The binder covers a patch of a transcriptional repressor from Actinomycetes, made up of two helical stretches, their neighbouring loops and the edge of a strand. Exposed hydrophobic side chains lie there among charges of both signs.

The target's sequence: MDVETLLEQIRSRGGRVTPVTRLVIERALDNPEEHFRAVDLLQHVLDTEPTATESTVYRTLDRLVEHGVMERSQIGEGAPRFHVGHGPHEHLVCEECGGITDAPTNLLDGIAHHLHDSHGFVLRIGMSTLGGTCRDCRYADDPTGD

The starting binder, a 70-residue minibinder: SLKIRTLRRLIDTLDYILERYGEDISRDIKLDLLHPVMYYMYKYFDDDDDSEDMKYARRRFREIRRRYLR

Folding the sequences together gives this model.
């Protein structure tokens, strides 16, 4: 996963890419295991982007979570943490066996774009659970395994 | 307004905590304490708010960071 791929995913989901967006993604990909706070980015952003403010950092992180590029987590009572998780996924839940499978990364991109354009609605990628019947359950009675 | 008064109180509280207890807490915990102020600025004020009250609040927040988080 590289910077330009993630930037294109943001655009495909109706999001805006700013210079701060790029800075944050670059930092996250340089240290993909790091769970960082907004404050960990603050001085670098303020030094690099003259029009940025403290609010710019949080707004950028919240938009990246909103578009599914980053995940937010809470550890105890401290500040929230953020990381790139190689893109969150919707979950496919088999209603027969309860099995859970990750959906393809770009499954909802077209739907998200349509909802934004037609209804002014911002779909949060990676937050959907889609129910159905998995392949194993659809073919459970096939003893040859075809 | 109520929002700017609340922001000022958050900044005052941060300043007080770091002055009174900063020698006794780690740098990592000090950084966590900045979150409520930053998030309140983001949540309740526009990014391009150029009011004198907001300019002053941002300046105070930066001065607190410089003083206690060197």
């Amino acid at each position: 996963m590289d910077v330009e791929t993630l930037l294109e995913q943001i655009r495909s989901r109706g999001g805006r890419v700013t210079p701060v967006t790029r800075l944050v993604i670059e930092r996250a990909l340089d240290n993909p295991e790091e769970h960082f706070r907004a404050v960990d980015l603050l001085q670098h952003v303020l030094d690099t982007e003259p029009t940025a403010t403290e609010s710019t950092v949080y707004r950028t992180l919240d938009r990246l979570v909103e578009h599914g590029v980053m995940e937010r987590s809470q550890i105890g009572e401290g500040a929230p943490r953020f990381h790139v998780g190689h893109g969150p996924h919707e979950h496919l839940v088999c209603e027969e066996c309860g099995g859970i499978t990750d959906a393809p990364t770009n499954l909802l991109d077209g739907i998200a774009h349509h909802l934004h354009d037609s209804h002014g609605f911002v779909l949060r990628i990676g937050m959907s659970t889609l129910g159905g019947t998995c392949r194993d359950c659809r073919y459970a009675d096939d003893p040859t395994g075809d | 307004s109520l929002k700017i008064r609340t922001l000022r109180r958050l900044i005052d509280t941060l300043d007080y905590i770091l002055e009174r207890y900063g020698e006794d807490i780690s740098r990592d915990i000090k950084l966590d304490l900045l979150h409520p102020v930053m998030y309140y600025m983001y949540k309740y004020f526009d990014d391009d708010d150029d009011s004198e009250d907001m300019k002053y609040a941002r300046r105070r927040f930066r001065e607190i960071r410089r003083r206690y988080l060197r």

The binder's second helix lies across the target's Arg37, Val39 and Tyr58, and its third reaches Leu42 and Glu54. All structures here are computed, and every statement about binding is a prediction from a modelled interface, with nothing measured. Each mutant is built on the best design so far and compared with it.

What happens with threonine in place of the binder's Leu31 and lysine in place of its Arg65? Predicted binding is much weaker. Leu31 rests against the target's Arg37 and Val39, while Arg65 touches Leu42 and hydrogen-bonds to Gln43. Shorter side chains may fail to reach these partners, but the mutant has no reliable pose to inspect.

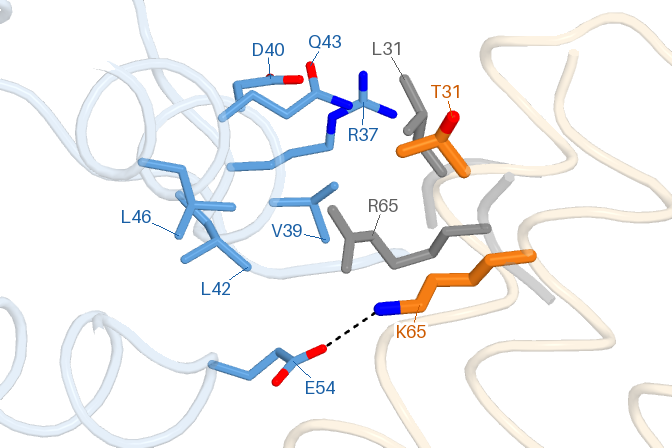
Thr31 and Lys65 near target Arg37, Val39, Leu42 and Gln43, with old side chains gray, new ones orange and target residues blue. Here and below, any dashes link polar atoms that lie close in one sampled model; some don't hold up in repeat predictions, and the text doesn't count them.

What about glutamine in place of Met41 and methionine in place of Tyr42, in the second helix? Computed binding goes down sharply. Met41 leans on the target's Glu54, and Tyr42 spans Ser55, Tyr58 and Arg59 while hydrogen-bonding to Asp62. Methionine has neither ring nor hydroxyl, though with no trustworthy pose the blame cannot be divided.

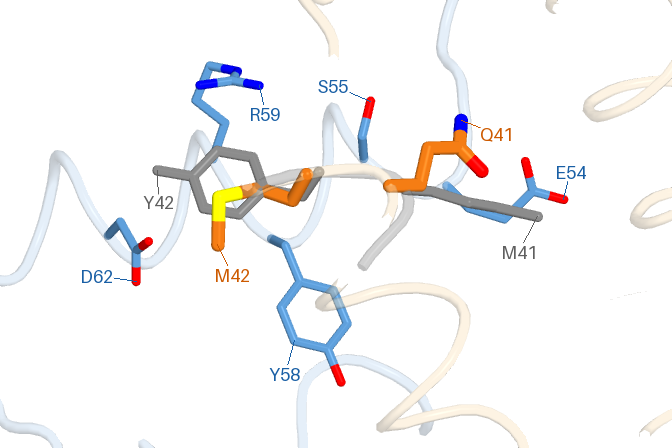
Gln41 and Met42 with target Glu54, Ser55, Tyr58, Arg59 and Asp62.

How does that helix take aspartate in place of His35 and isoleucine in place of Met38? The modelled interface improves, and both replacements are carried forward. Aspartate keeps histidine's hydrogen bond to the target's Tyr58 and adds one to the backbone of Val39. Isoleucine still touches Val39, Glu54 and Tyr58 but gives up Ala38 and Leu42. The new backbone bond may outweigh the lost packing.

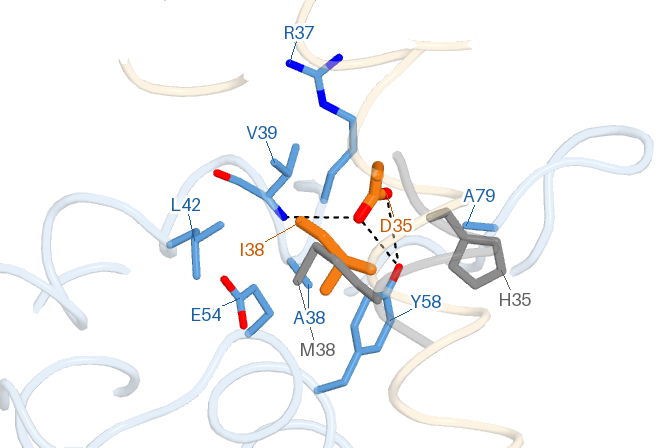
Asp35 and Ile38 with target Ala38, Val39, Leu42, Glu54 and Tyr58.

What follows from arginine in place of Tyr39 and lysine in place of Tyr42? The pair is predicted to weaken binding greatly. Both rings lie against the target's Tyr58, and Tyr39 also covers Ala79 and Pro80. No dependable pose emerges, but flexible cations are plausibly poor substitutes for flat rings, especially near the target's Arg59.

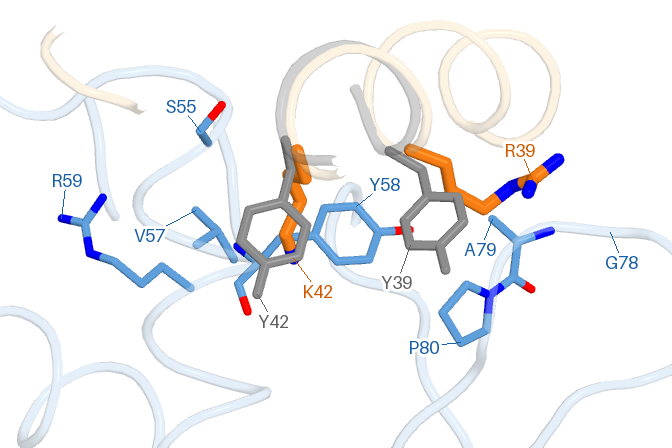
Arg39 and Lys42, laid onto the earlier design's pose, with target Tyr58, Arg59, Ala79 and Pro80.

What does glutamate in place of Arg9 do in the first helix? Predicted binding is stronger, so Glu9 stays. Neither side chain makes steady contact with the target, and a few contacts elsewhere are lost, so the contacts do not explain the gain.

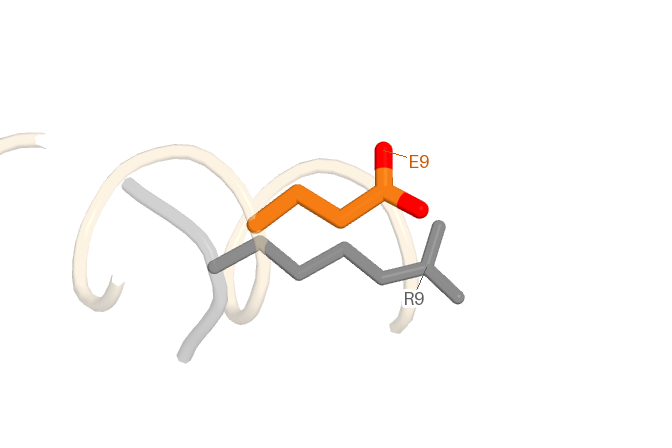
Glu9 in place of Arg9, with no target residue close enough to draw.

And serine in place of Asp28, with tryptophan in place of Phe61? The modelled interface deteriorates badly. Serine keeps a backbone hydrogen bond with the target's Arg37 but cannot form aspartate's salt bridge. Tryptophan hydrogen-bonds to Glu54, which phenylalanine packs against, and the binder's Arg62 loses its salt bridge to that glutamate. Either lost charge pair could contribute.

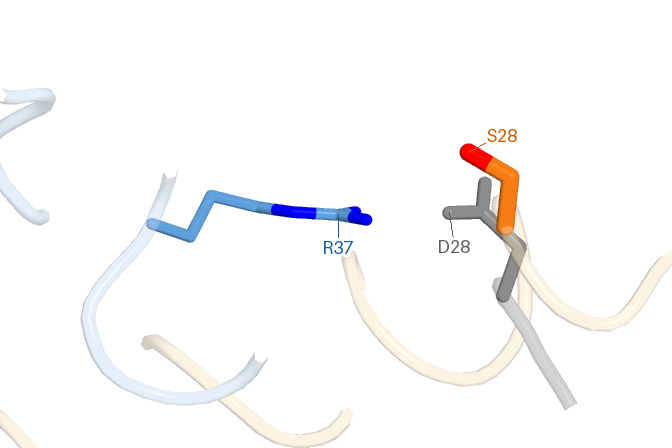
Ser28 in place of Asp28, beside target Arg37.

At the binder's far end, what comes of tyrosine in place of Arg65 and glutamine in place of Arg70? Computed binding goes up, and both join the best design so far. Position 65 trades the salt bridge it has by now formed with the target's Glu54 for packing against Gln43, which Gln70, unlike Arg70, just grazes. The binder's Leu31 and Leu34 regain contacts, and Asp35 adds a hydrogen bond to the backbone of target Ala38. The second helix may be better seated, though neither replacement can claim sole credit.

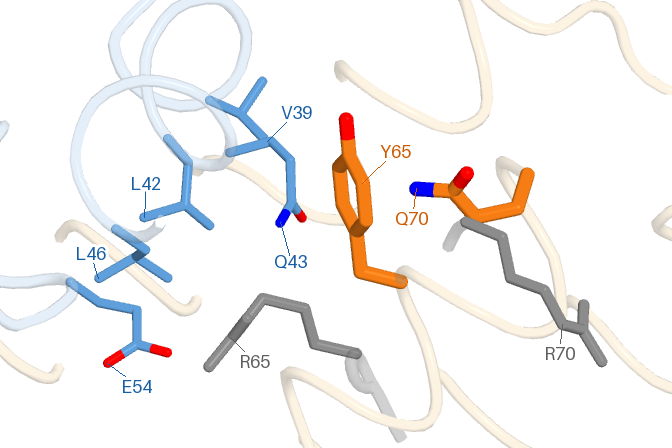
Tyr65 and Gln70 with target Leu42, Gln43, Leu46 and Glu54.

What does tryptophan in place of Phe61 do by itself? It is predicted to weaken binding. The larger ring keeps phenylalanine's contacts with the target's Leu42 and Glu54 and also reaches Val39. However, the binder's Leu34 leaves Val39 and Asp35 loses its bond to Ala38, suggesting that the bulk disturbs neighbouring contacts.

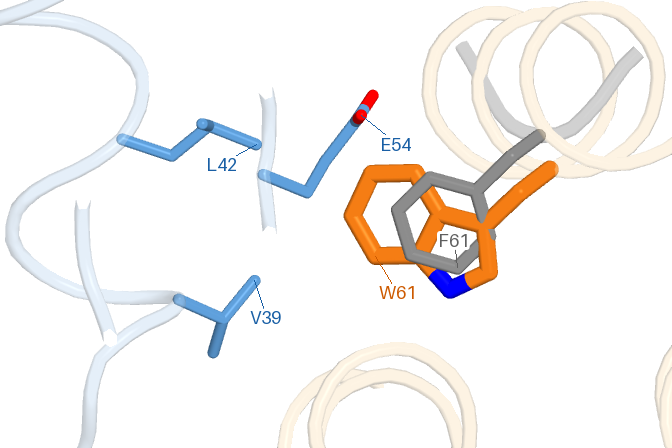
Trp61 with target Val39, Leu42 and Glu54.

What about valine in place of Leu69, late in the third helix? Predicted binding is essentially unchanged, and leucine is retained. Neither residue touches the target steadily, which may be why the difference matters little.

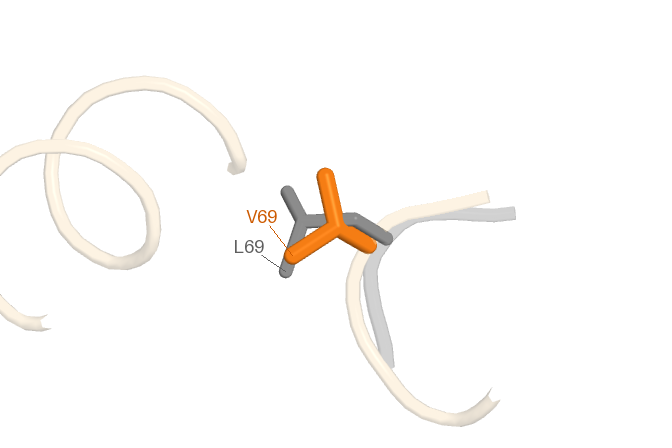
Val69 in place of Leu69, with no target residue near enough to show.

How does the same helix respond to histidine in place of Arg58? Computed binding goes down steeply. Histidine touches the target's Thr53, as arginine does, and even adds a hydrogen bond to Glu54. Elsewhere, the binder's Asp32 loses its salt bridge to Arg81 and Asp35 its bond to Ala38. The local gain may come at the price of a shifted second helix.

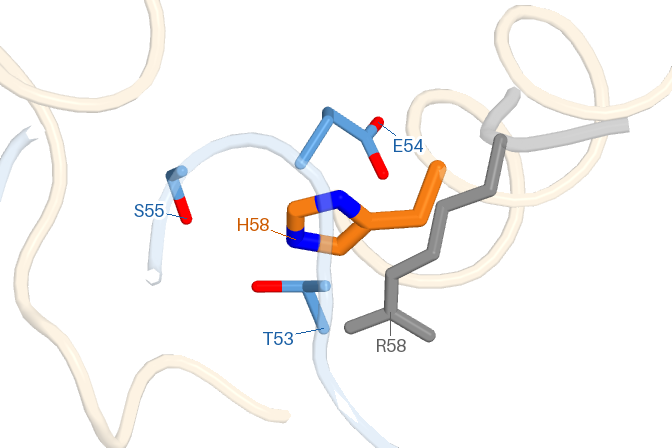
His58 with target Thr53, Glu54 and Ser55.

What is the effect of alanine in place of Asp32 and glutamine in place of Asp47? Predicted binding is far weaker. Asp32 pairs with the target's Arg37 and Arg81 and hydrogen-bonds to the Ala79 backbone, whereas alanine only brushes Arg37. Asp47, in a loop, pairs with Arg59 and hydrogen-bonds to Thr53, Ser55 and Thr56, while glutamine holds only Arg59, without a charge. Two polar networks largely vanish together, which probably accounts for the drop.

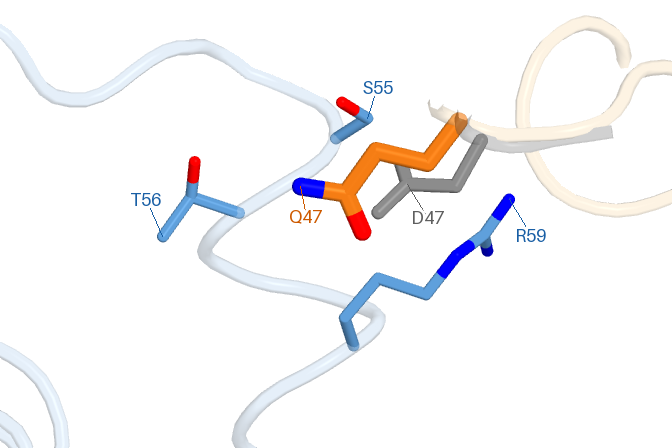
Gln47 with target Ser55, Thr56 and Arg59, the old binder laid onto the new pose.

Suppose the binder has valine in place of Tyr39 and glutamate in place of Met41: what then? The modelled interface deteriorates severely. Valine still meets the target's Tyr58, but glutamate puts a negative charge beside Glu54, where methionine is neutral. The binder's Asp35 also loses both bonds to the target backbone. Repulsion is a likely contributor, though the missing ring may matter too.

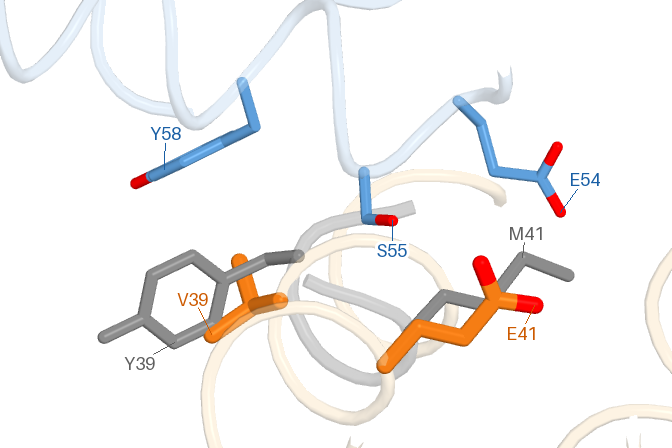
Val39 and Glu41 with target Glu54, Ser55 and Tyr58.

What happens with proline in place of Asp46 alongside tryptophan in place of Phe61? Computed binding goes down. Loop position 46 has no steady target contact either way. Tryptophan again extends to the target's Val39 while the binder's Leu34 loses it, so the result resembles that of tryptophan alone.

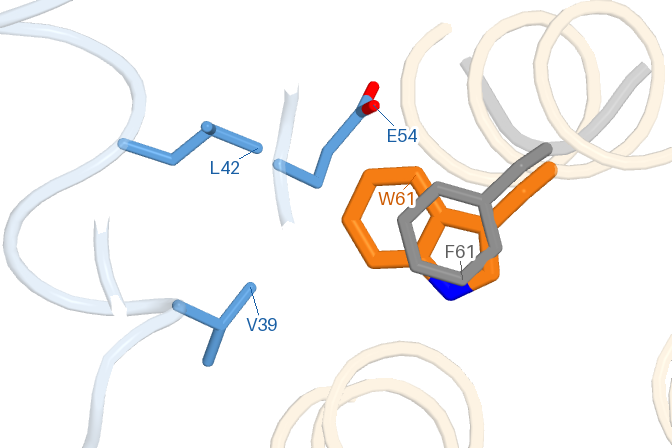
Trp61 among target Val39, Leu42 and Glu54.

And methionine in place of Leu10, together with tryptophan in place of Phe61? Predicted binding is weaker. Position 10 makes no lasting contact with the target, and tryptophan touches only the Leu42 and Glu54 that phenylalanine already reaches. The binder's Asp35 loses its bond to Ala38, again consistent with a ring too large for the site.

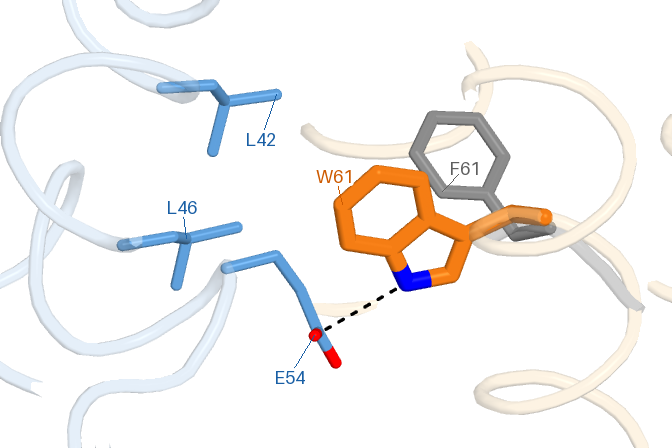
Trp61 with target Leu42, Leu46 and Glu54, the old binder laid onto the new pose.

How does the binder fare with tyrosine in place of Asp35 and methionine in place of Ile38? These replacements are predicted to weaken binding substantially. Tyrosine lies against the target's Tyr58, Ala79 and Pro80, and methionine recovers Ala38 and Leu42 while leaving Glu54. Aspartate's hydrogen bonds all disappear, and the new packing apparently cannot make up for them.

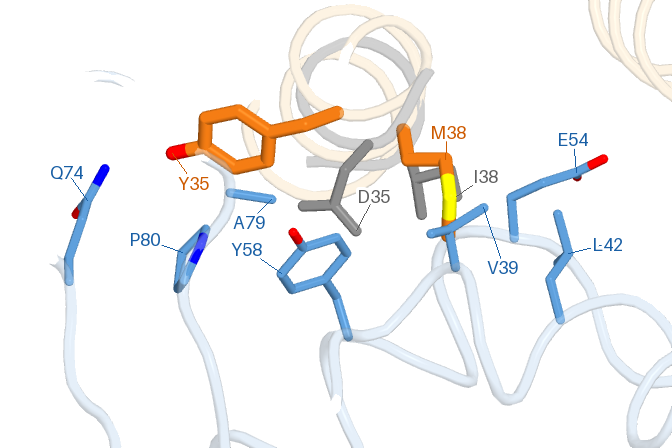
Tyr35 and Met38 with target Val39, Leu42, Tyr58, Ala79 and Pro80.

What about asparagine in place of Asp35, alone? The modelled interface deteriorates greatly. Asparagine is nearly the same shape and keeps the bond to the target's Val39 backbone, but loses those to Ala38 and Tyr58. These two backbone groups begin a target helix, where exposed NH groups welcome a negative charge. That would explain why aspartate does better here than asparagine, and it also fits the mutants carrying histidine or tyrosine.

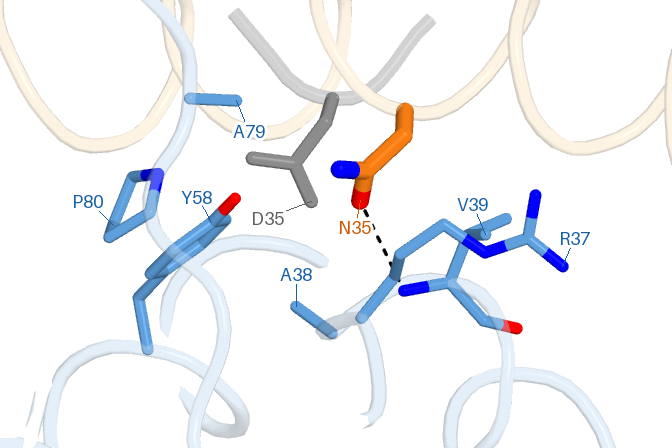
Asn35 with target Arg37, Ala38, Val39 and Tyr58.

The best design overall carries Glu9, Asp35, Ile38, Tyr65 and Gln70. Its modelled interface is confident, and its predicted binding is much stronger than the starting design's.

Its sequence: SLKIRTLRELIDTLDYILERYGEDISRDIKLDLLDPVIYYMYKYFDDDDDSEDMKYARRRFREIYRRYLQ

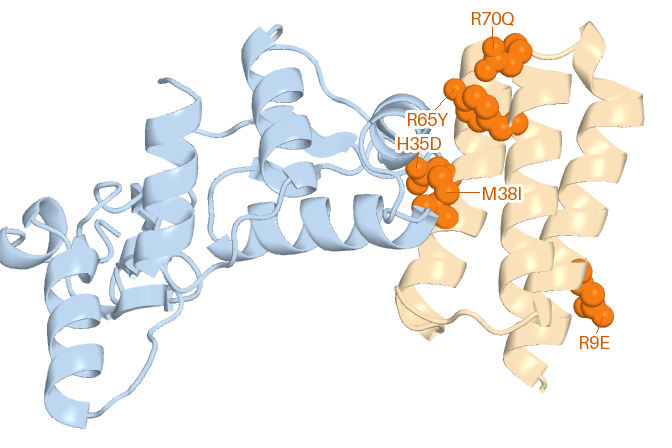
The whole final complex, target pale blue and binder pale orange, with side chains that differ from the start as orange spheres.

What, then, does this target want? The predictions favor carboxylates on the binder, most clearly Asp35 at the start of the target helix bearing Ala38 and Val39. On evidence from paired replacements, they also favor Asp28 and Asp32 facing the target's Arg37, with Asp32 reaching Arg81 too, and Asp47 facing Arg59. Around these, the favored design sets Leu31, Leu34 and Ile38 against the target's Val39, Tyr39 and Tyr42 against Tyr58, and a neutral Met41 against Glu54. Its third helix offers Arg58 to the target's Thr53, Phe61 to Leu42, Arg62 to Glu54 and Tyr65 to Gln43.

The predictions disfavor neutralizing those aspartates, enlarging Phe61 to tryptophan and putting histidine at binder position 58. They also caution against stripping the second helix of its tyrosines or placing an acid beside the target's Glu54.